User: How does this 78-residue minibinder sit on its target, the Corynebacterium UPF0102 protein HMPREF0299_6712?

Starting design: MSLDKKVTVRFKAPNSNQEFVIQARLSDLLKGGLGRFLEYIKAYEKEAKEKGIRDTIFENITLEQLEELDEAAKKARK

Target: MNQPLQQTPEPSATPPKPRPRRQPRSTNRAYRSHLAHRVGELGEATAAQFYRDEGYRILARNVRYPVGELDVIARAPDPNSTIVFIEVKTRTTLDFGIAEAVTPRKLHRMHRAAYRWLTERHVPWSEVRFDVVAIYLDPTGLASVQRYIGVDDGAR

Predicted starting complex, target first:
């Protein structure tokens, strides 16, 4: 049996010297993960409020299926009462290229989740639309929204 | 002018499926956010122009009012 070309990692020959007390790594990782989750929640709430301010009615948020997820679902105020499925990206820096942040795979998963949601709730399918929004939240209270409306009209 | 008022600058065009929006509460702009707000307007204006979006819509404030607030803030610091 051939041994791997890679040798077993050499064990530490001496214990490390004590260092000044610092925050444990597991605590810092948990803190950063909590902050990232809080930022995403704030971004989603900001997106929902942005649509609500434009006259949309929020129907659901954070819908999860094995086949995919839907961040925000809204009914448009137009005569067709279009159902809009909104993907929310929350950014901590101002950047551009939002359409490139939604891969064909992600869009496919959104389509599958949307179909499941509409079918389960018996929502009429007269019109559907998929939007992508990037929310940038500045610590000074600024909000930036980059919106791509109707990223795939084929979802009908 | 209400300090809770949302100030909005919107870059959109009738035939574009893209738009850029910058919002802040007036109170946040007055607390020191105005400089960054103007910087973001400039950055978004450049990006919108590259995408053929030429209409800029000011909601609940005008450009002239923003410039007046900026000048007042600069004088208050000096």
């Amino acid at each position: 049996m051939n041994q791997p070309l890679q040798q077993t990692p050499e064990p530490s020959a001496t214990p490390p010297k004590p260092r000044p007390r610092r925050q444990p790594r597991s605590t810092n990782r948990a803190y950063r993960s909590h902050l990232a989750h809080r930022v995403g929640e704030l971004g989603e709430a900001t997106a929902a409020q942005f649509y609500r301010d434009e006259g949309y009615r929020i129907l659901a948020r954070n819908v999860r299926y094995p086949v995919g997820e839907l961040d925000v679902i809204a009914r448009a105020p137009d005569p067709n009462s279009t159902i809009v499925f909104i993907e929310v990206k929350t950014r901590t820096t101002l950047d551009f290229g939002i359409a490139e942040a939604v891969t064909p795979r992600k869009l496919h998963r959104m389509h599958r989740a949307a179909y499941r949601w509409l079918t389960e709730r018996h929502v009429p399918w007269s019109e559907v639309r998929f939007d992508v929004v990037a929310i940038y939240l500045d610590p000074t209270g600024l909000a930036s929204v980059q919106r791509y409306i109707g990223v795939d009209d084929g979802a009908r | 002018m209400s300090l809770d008022k949302k100030v909005t600058v919107r870059f959109k065009a009738p035939n574009s499926n893209q738009e850029f929006v910058i919002q802040a509460r007036l109170s946040d702009l007055l607390k020191g956010g105005l400089g960054r707000f103007l910087e973001y307007i400039k950055a978004y204006e450049k990006e919108a122009k590259e995408k053929g979006i030429r209409d800029t819509i000011f909601e609940n404030i005008t450009l002239e009012q923003l410039e007046e607030l900026d000048e007042a803030a600069k004088k208050a610091r000096k």

Expert: Its second strand and the preceding loop form backbone hydrogen bonds with target A143, V145, R147 and I149. Its second helix covers target L94, F96 and L142. Binder K6, R10, E19 and R36 form salt bridges with target D53, E54, R147 and D138, respectively. All structures and outcomes here are computed, not measured, so real binding may differ.

User: Take that as the template, the best design so far. Report the expected outcome of three binder substitutions: Q to E at position 23, D to E at 28 and Y to F at 44.

Expert: Likely much impaired. In the template, binder Q23 pairs with target A143, D28 grazes target T140, and Y44 hydrogen-bonds to target S144. The variant cannot be placed reliably, so contacts cannot explain the loss.

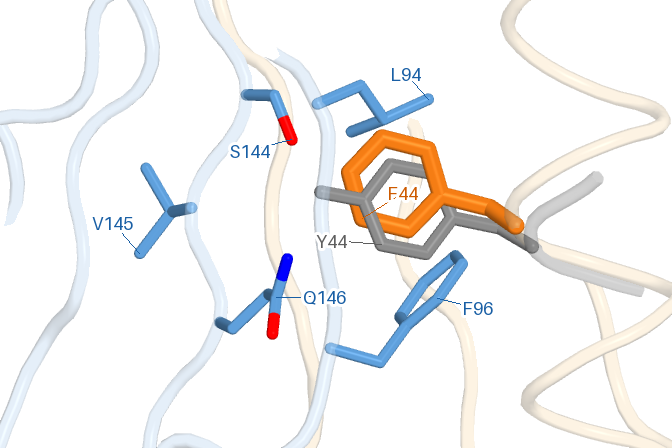
Y to F at 44, overlaid on the template's pose near target L94, F96 and S144, with the old side chain gray, the new orange and target residues blue. Each close-up shows one of several predicted models, with close polar atoms joined by dashes; the discussion ignores those that don't recur across predictions.

User: Do Q to N at position 18, E to Q at 19 and E to K at 47 affect binding at all?

Expert: Yes, they greatly weaken predicted binding. Binder position 18 leaves target Y148, and 19 loses its salt bridge, pairing with target I149 instead of R147. The strand slips two residues along, perhaps because that bridge helps align it. Binder 47 still only brushes target F96.

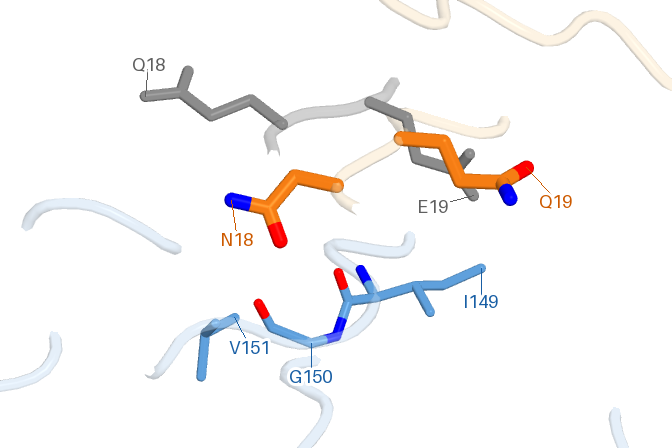
E to Q at 19 and Q to N at 18, overlaid in the variant's pose near target I149, G150 and V151.

User: Up, down or flat: binding after Q to A at position 18, Y to E at 44 and E to R at 47?

Expert: Far down, in the prediction. Binder R47 gains contact with target F96, but A18 loses target Y148, and E44 gives up the tyrosine's packing against target L94, F96 and S144. A carboxylate probably suits that greasy patch poorly.

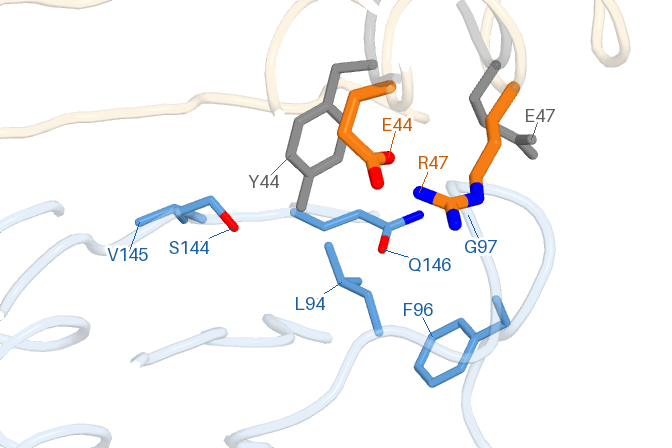
Y to E at 44 and E to R at 47, near target L94, F96 and S144.

User: Do F to Y at position 37, E to Y at 47 and K to N at 51 weaken or strengthen the grip?

Expert: They weaken the modelled grip severely. Binder F37 originally rests against target L142, while 47 and 51 make little or no contact. No trustworthy pose emerges, leaving the cause open.

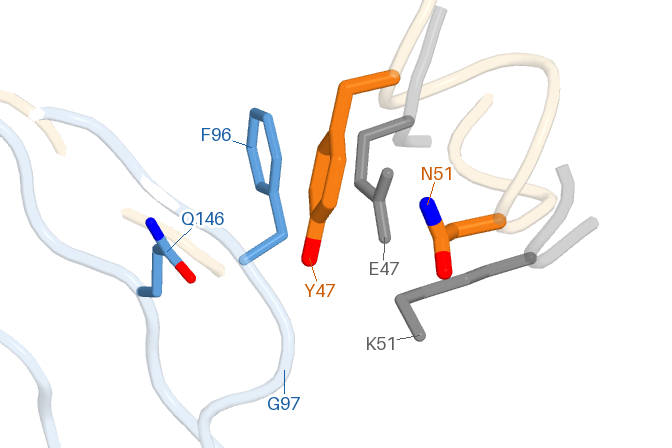
E to Y at 47 and K to N at 51, overlaid on the template's pose near target F96, G97 and Q146.

User: What is expected from R to Q at position 10, N to G at 17 and Q to N at 23?

Expert: Binding is likely much impaired. In the template, binder R10 bridges to target E54, while N17 and Q23 bond to the target backbone at either end of the paired strand. Disturbing these may matter, but the variant's placement is too uncertain to tell.

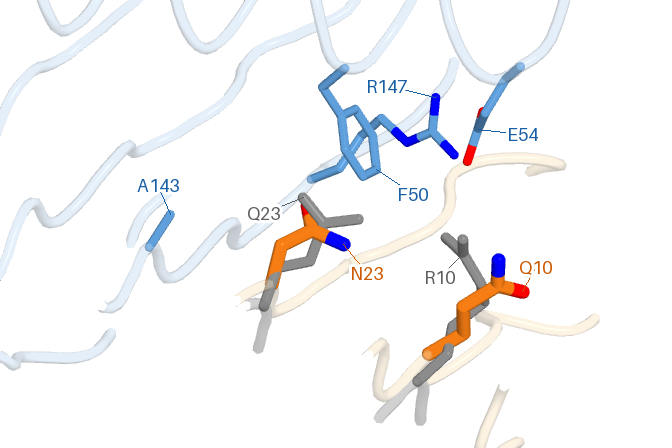
Q to N at 23 and R to Q at 10, overlaid on the template's pose near target F50, E54, A143 and R147.

User: Does anything happen with R to Q at position 36, Y to F at 44 and E to D at 47?

Expert: Yes, predicted binding weakens. Binder F44 keeps target L94 and F96 covered but loses the hydrogen bond to S144, and binder Q36 loses the salt bridge to target D138. Binder D47 settles against target F96, apparently without making up for those polar contacts.

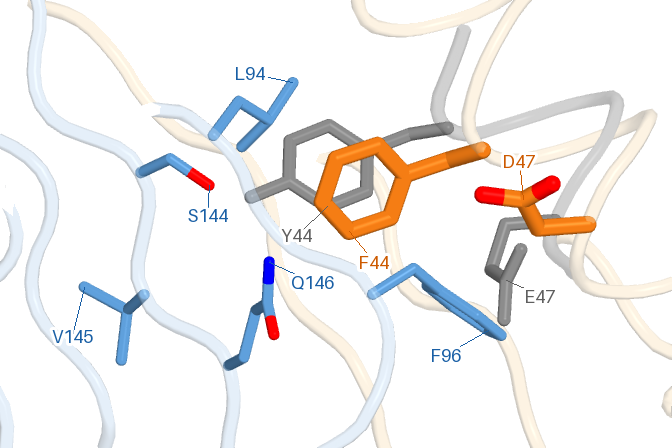
Y to F at 44 and E to D at 47, near target L94, F96 and Q146.

User: Up, down or flat after K to N at position 6, E to F at 19 and D to Q at 28?

Expert: Down, as computed. Binder N6 and F19 trade salt bridges for packing against target F50 and I149, and Q28 gains hydrogen bonds to the target backbone at G141 and A143. The strand slips again, consistent with binder E19 setting its alignment.

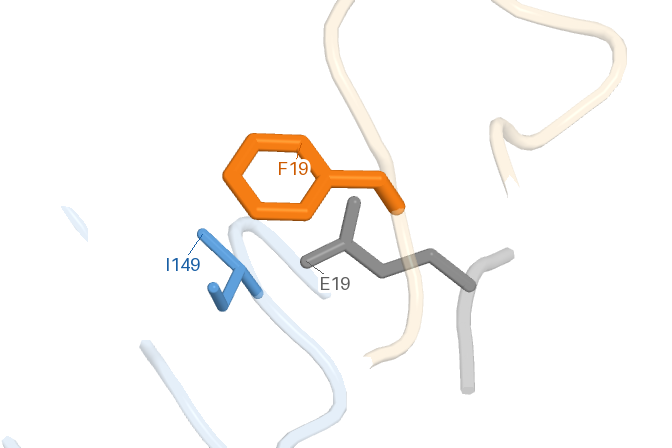
E to F at 19, overlaid in the variant's pose near target I149.

User: Is the grip weaker or stronger with K to H at position 6, E to M at 19 and Y to Q at 44?

Expert: Predicted to be weaker, so the starting design remains the template. Binder H6 hydrogen-bonds to target D53 in place of the salt bridge, and Q44 retains only target F96. Binder M19 pairs with target I149 as the pose shifts, again suggesting that the glutamate holds the strand in place.

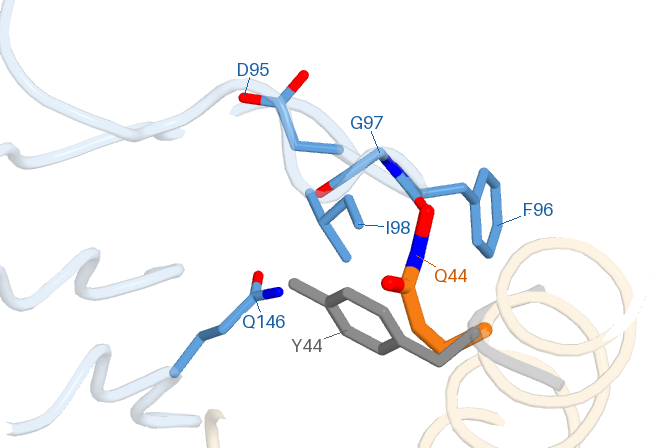
Y to Q at 44, overlaid in the variant's pose near target F96, I98 and Q146.

User: Report the expected outcome of Q to L at position 18, Q to I at 23 and Y to F at 44.

Expert: Likely improved, and this becomes the template. Binder L18 touches target Q146 as well as Y148. Binder I23 keeps its backbone bond and adds packing against target F50. Binder F44 loses a hydrogen bond but reaches target Y136.

Nonpolar side chains plausibly cover these aromatics better than glutamines do. No substitution earns the credit alone, and F44 also appears in two losing rounds.

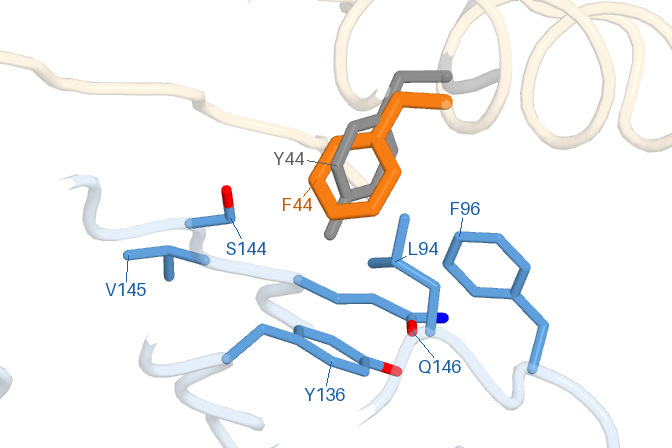
Y to F at 44, near target L94, F96, Y136 and S144.

User: Do F to L at position 20, I to V at 22 and Y to Q at 40 do anything to binding?

Expert: Yes, they strengthen predicted binding, and all three carry forward. Binder L20 keeps target Q146 but leaves F96, while binder V22 sits more closely against target L142. Binder Q40 loses the hydrogen bond to target D138 but still meets L94, L142 and S144. All three side chains shrink, which may let strand and helix seat more comfortably.

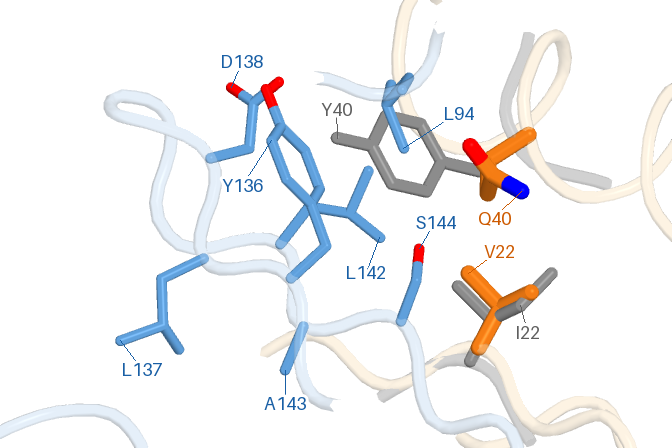
Y to Q at 40 and I to V at 22, near target L94, D138, L142 and S144.

User: Up, down or flat with A to G at position 13, A to I at 43 and K to R at 51?

Expert: Up, by prediction, giving a new template. None of these positions has steady target contact beforehand. Now binder I43 meets target F96 and R51 lies against target I98, while G13 stays clear. The helix probably benefits from covering more of this hydrophobic target loop.

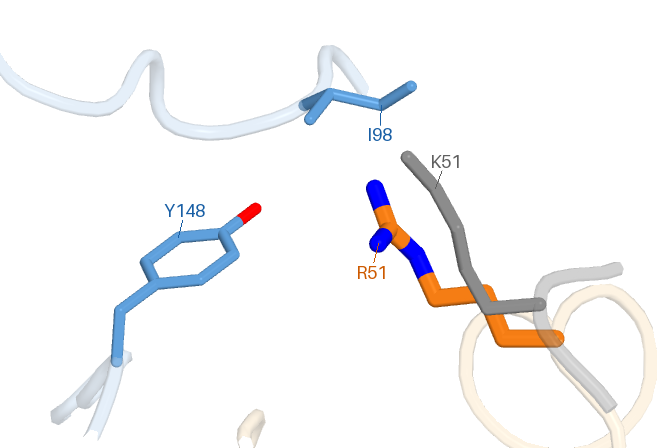
K to R at 51, near target I98 and Y148.

User: Do L to F at position 18, D to N at 28 and F to Y at 44 loosen or tighten the grip?

Expert: They loosen the computed grip greatly. Binder F18 reaches beyond target Y148 to F96 and Q146, binder N28 bonds to the backbone of target T140, and Y44 regains its hydrogen bond to target S144. Binder E19, L20 and R36 lose some packing, but the contacts do not clearly explain so large a drop.

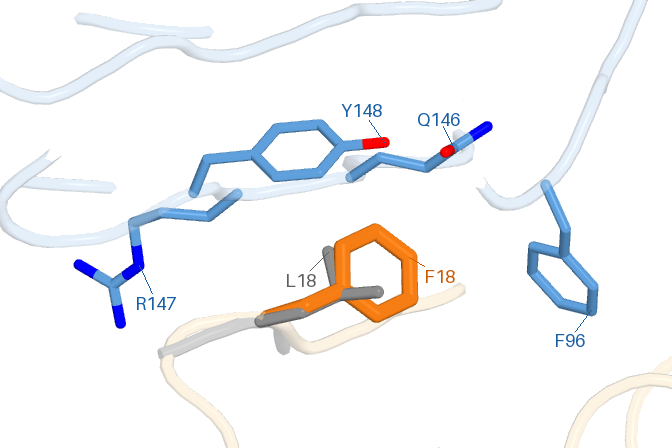
L to F at 18, near target F96, Q146 and Y148.

User: What is the expected result of I to Q at position 23, Q to Y at 40 and I to A at 43?

Expert: Likely far poorer binding than the template's. Binder Q23 loses target F50, although A43 still touches target F96. Binder Y40 recovers its hydrogen bond to target D138, while R36 loses packing against target D138 and T140. The restored bond may be worth less than the packing surrendered.

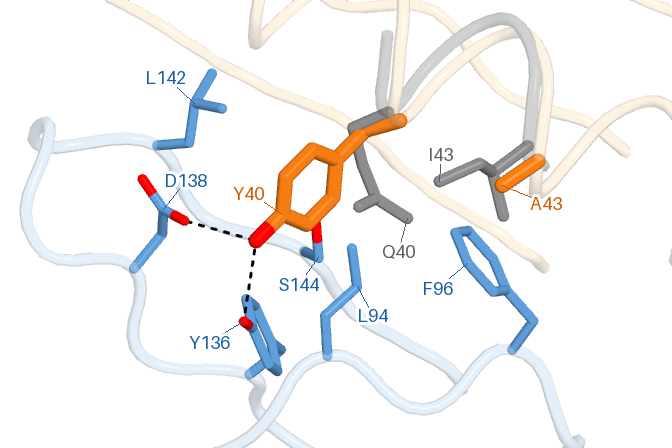
Q to Y at 40 and I to A at 43, near target L94, F96, D138 and L142.

User: Does binding change with K to S at position 6, L to S at 20 and D to Q at 28?

Expert: Yes, it is predicted to weaken sharply. Binder S6 loses the bridge to target D53, and S20 replaces packing against target Q146 with a hydrogen bond. Binder Q28 gains contacts with target G141 and L142, which seemingly cannot offset the lost charge and nonpolar bulk.

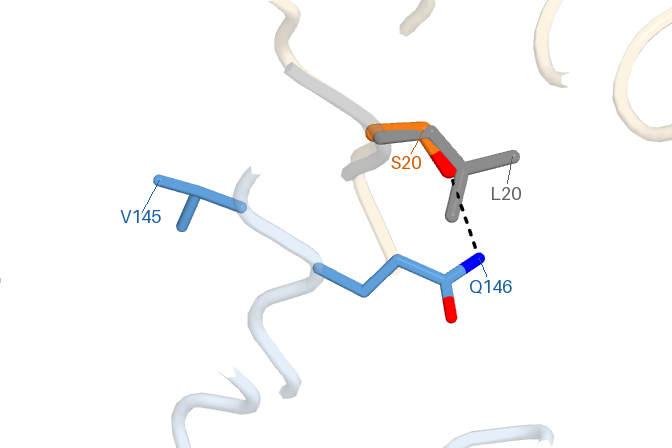
L to S at 20, near target V145 and Q146.

User: Up, down or flat for L to I at position 18, E to F at 19 and V to E at 22?

Expert: Predicted binding is far down. With no dependable pose, the new contacts are unknown. The round alters the binder's contact with target Y148, removes the charge partnering target R147, and puts an acid where valine meets hydrophobic target L142. Any of these could contribute.

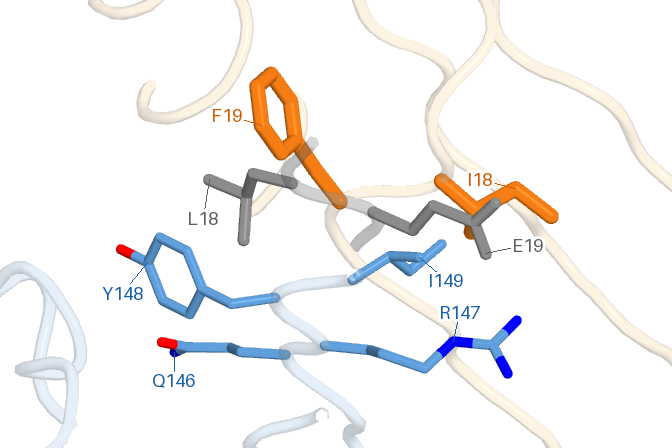
E to F at 19 and L to I at 18, overlaid on the template's pose near target R147, Y148 and I149.

User: Do L to I at position 18, I to V at 23 and R to W at 36 weaken or strengthen the hold?

Expert: They weaken the expected hold greatly. Binder I18 keeps target Y148, but V23 loses both target F50 and the backbone bond to A143. Binder W36 spreads across target D138 and L142 to S144 without a salt bridge. A loosened strand end and the missing charge pair are plausible causes.

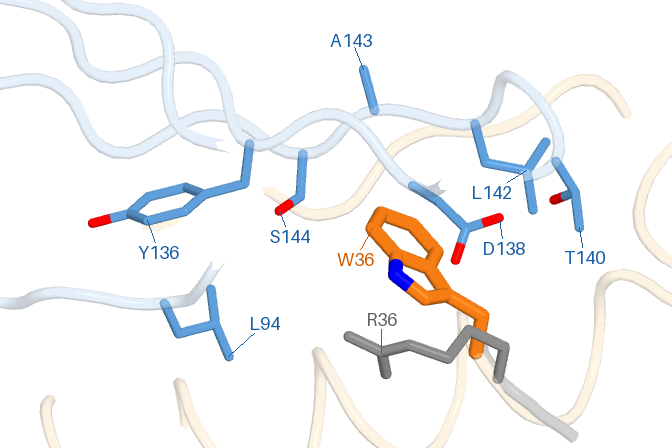
R to W at 36, near target D138, L142, A143 and S144.

User: Report the expected outcome of N to D at position 17, I to K at 43 and F to M at 44.

Expert: Likely much impaired. Binder D17 loses the hydrogen bonds to target I149, K43 leaves target F96, and M44 exchanges target S144 for Y148. The pose shifts, and binder I23 unpairs from target A143. The new charges may fit poorly where neutral residues supplied hydrogen bonding and packing.

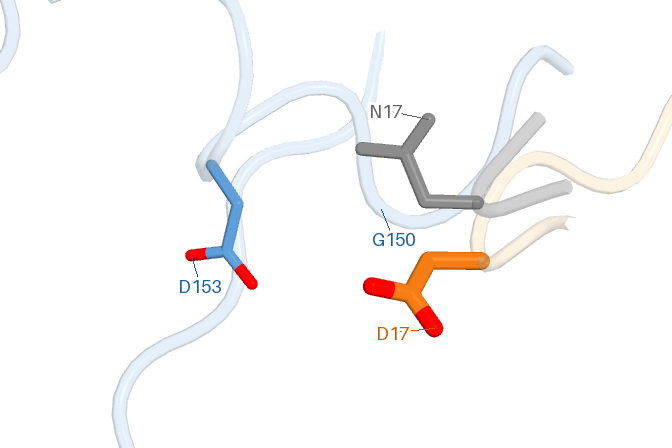
N to D at 17, overlaid in the variant's pose near target G150 and D153.

User: Which design comes out best, and what does this target want from a binder?

Expert: The best is predicted to bind far better than the start. It carries L18, I23 and F44 from round nine, L20, V22 and Q40 from round ten, and G13, I43 and R51 from round eleven.

Its sequence: MSLDKKVTVRFKGPNSNLELVVIARLSDLLKGGLGRFLEQIKIFEKEAKERGIRDTIFENITLEQLEELDEAAKKARK

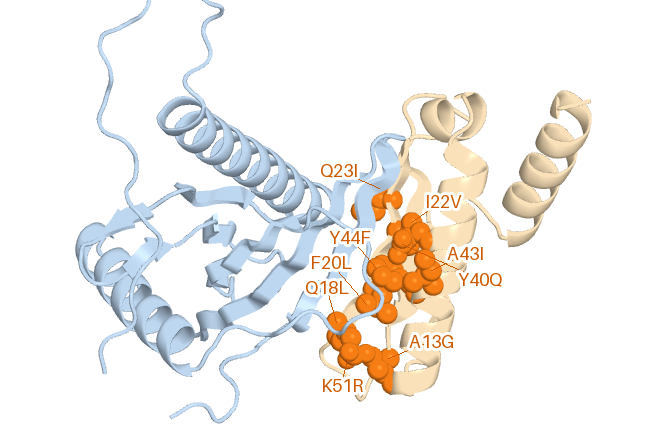
The whole final complex, with the target pale blue, the binder pale orange and side chains that differ from the start as orange spheres.

The predictions favor a binder segment, positions 17 to 23, paired along target A143 to I149. Binder N17 secures one end, and E19 bridges to target R147. The other side chains there are moderately sized and nonpolar: L18 against target Y148, L20 against target Q146, V22 against target L142, and V21 and I23 against target F50.

On the helix, they favor hydrophobic F37, I43 and F44, a modest Q40, and R51 reaching target I98. Positive charges at binder 6, 10 and 36 complement target D53, E54 and D138.

They disfavor replacing binder E19, which always accompanies a shifted or uncertain pose, putting charges at binder 22, 43 or 44, and trading packing or salt bridges for extra hydrogen bonds. Because substitutions come in groups, each single-position preference remains an inference.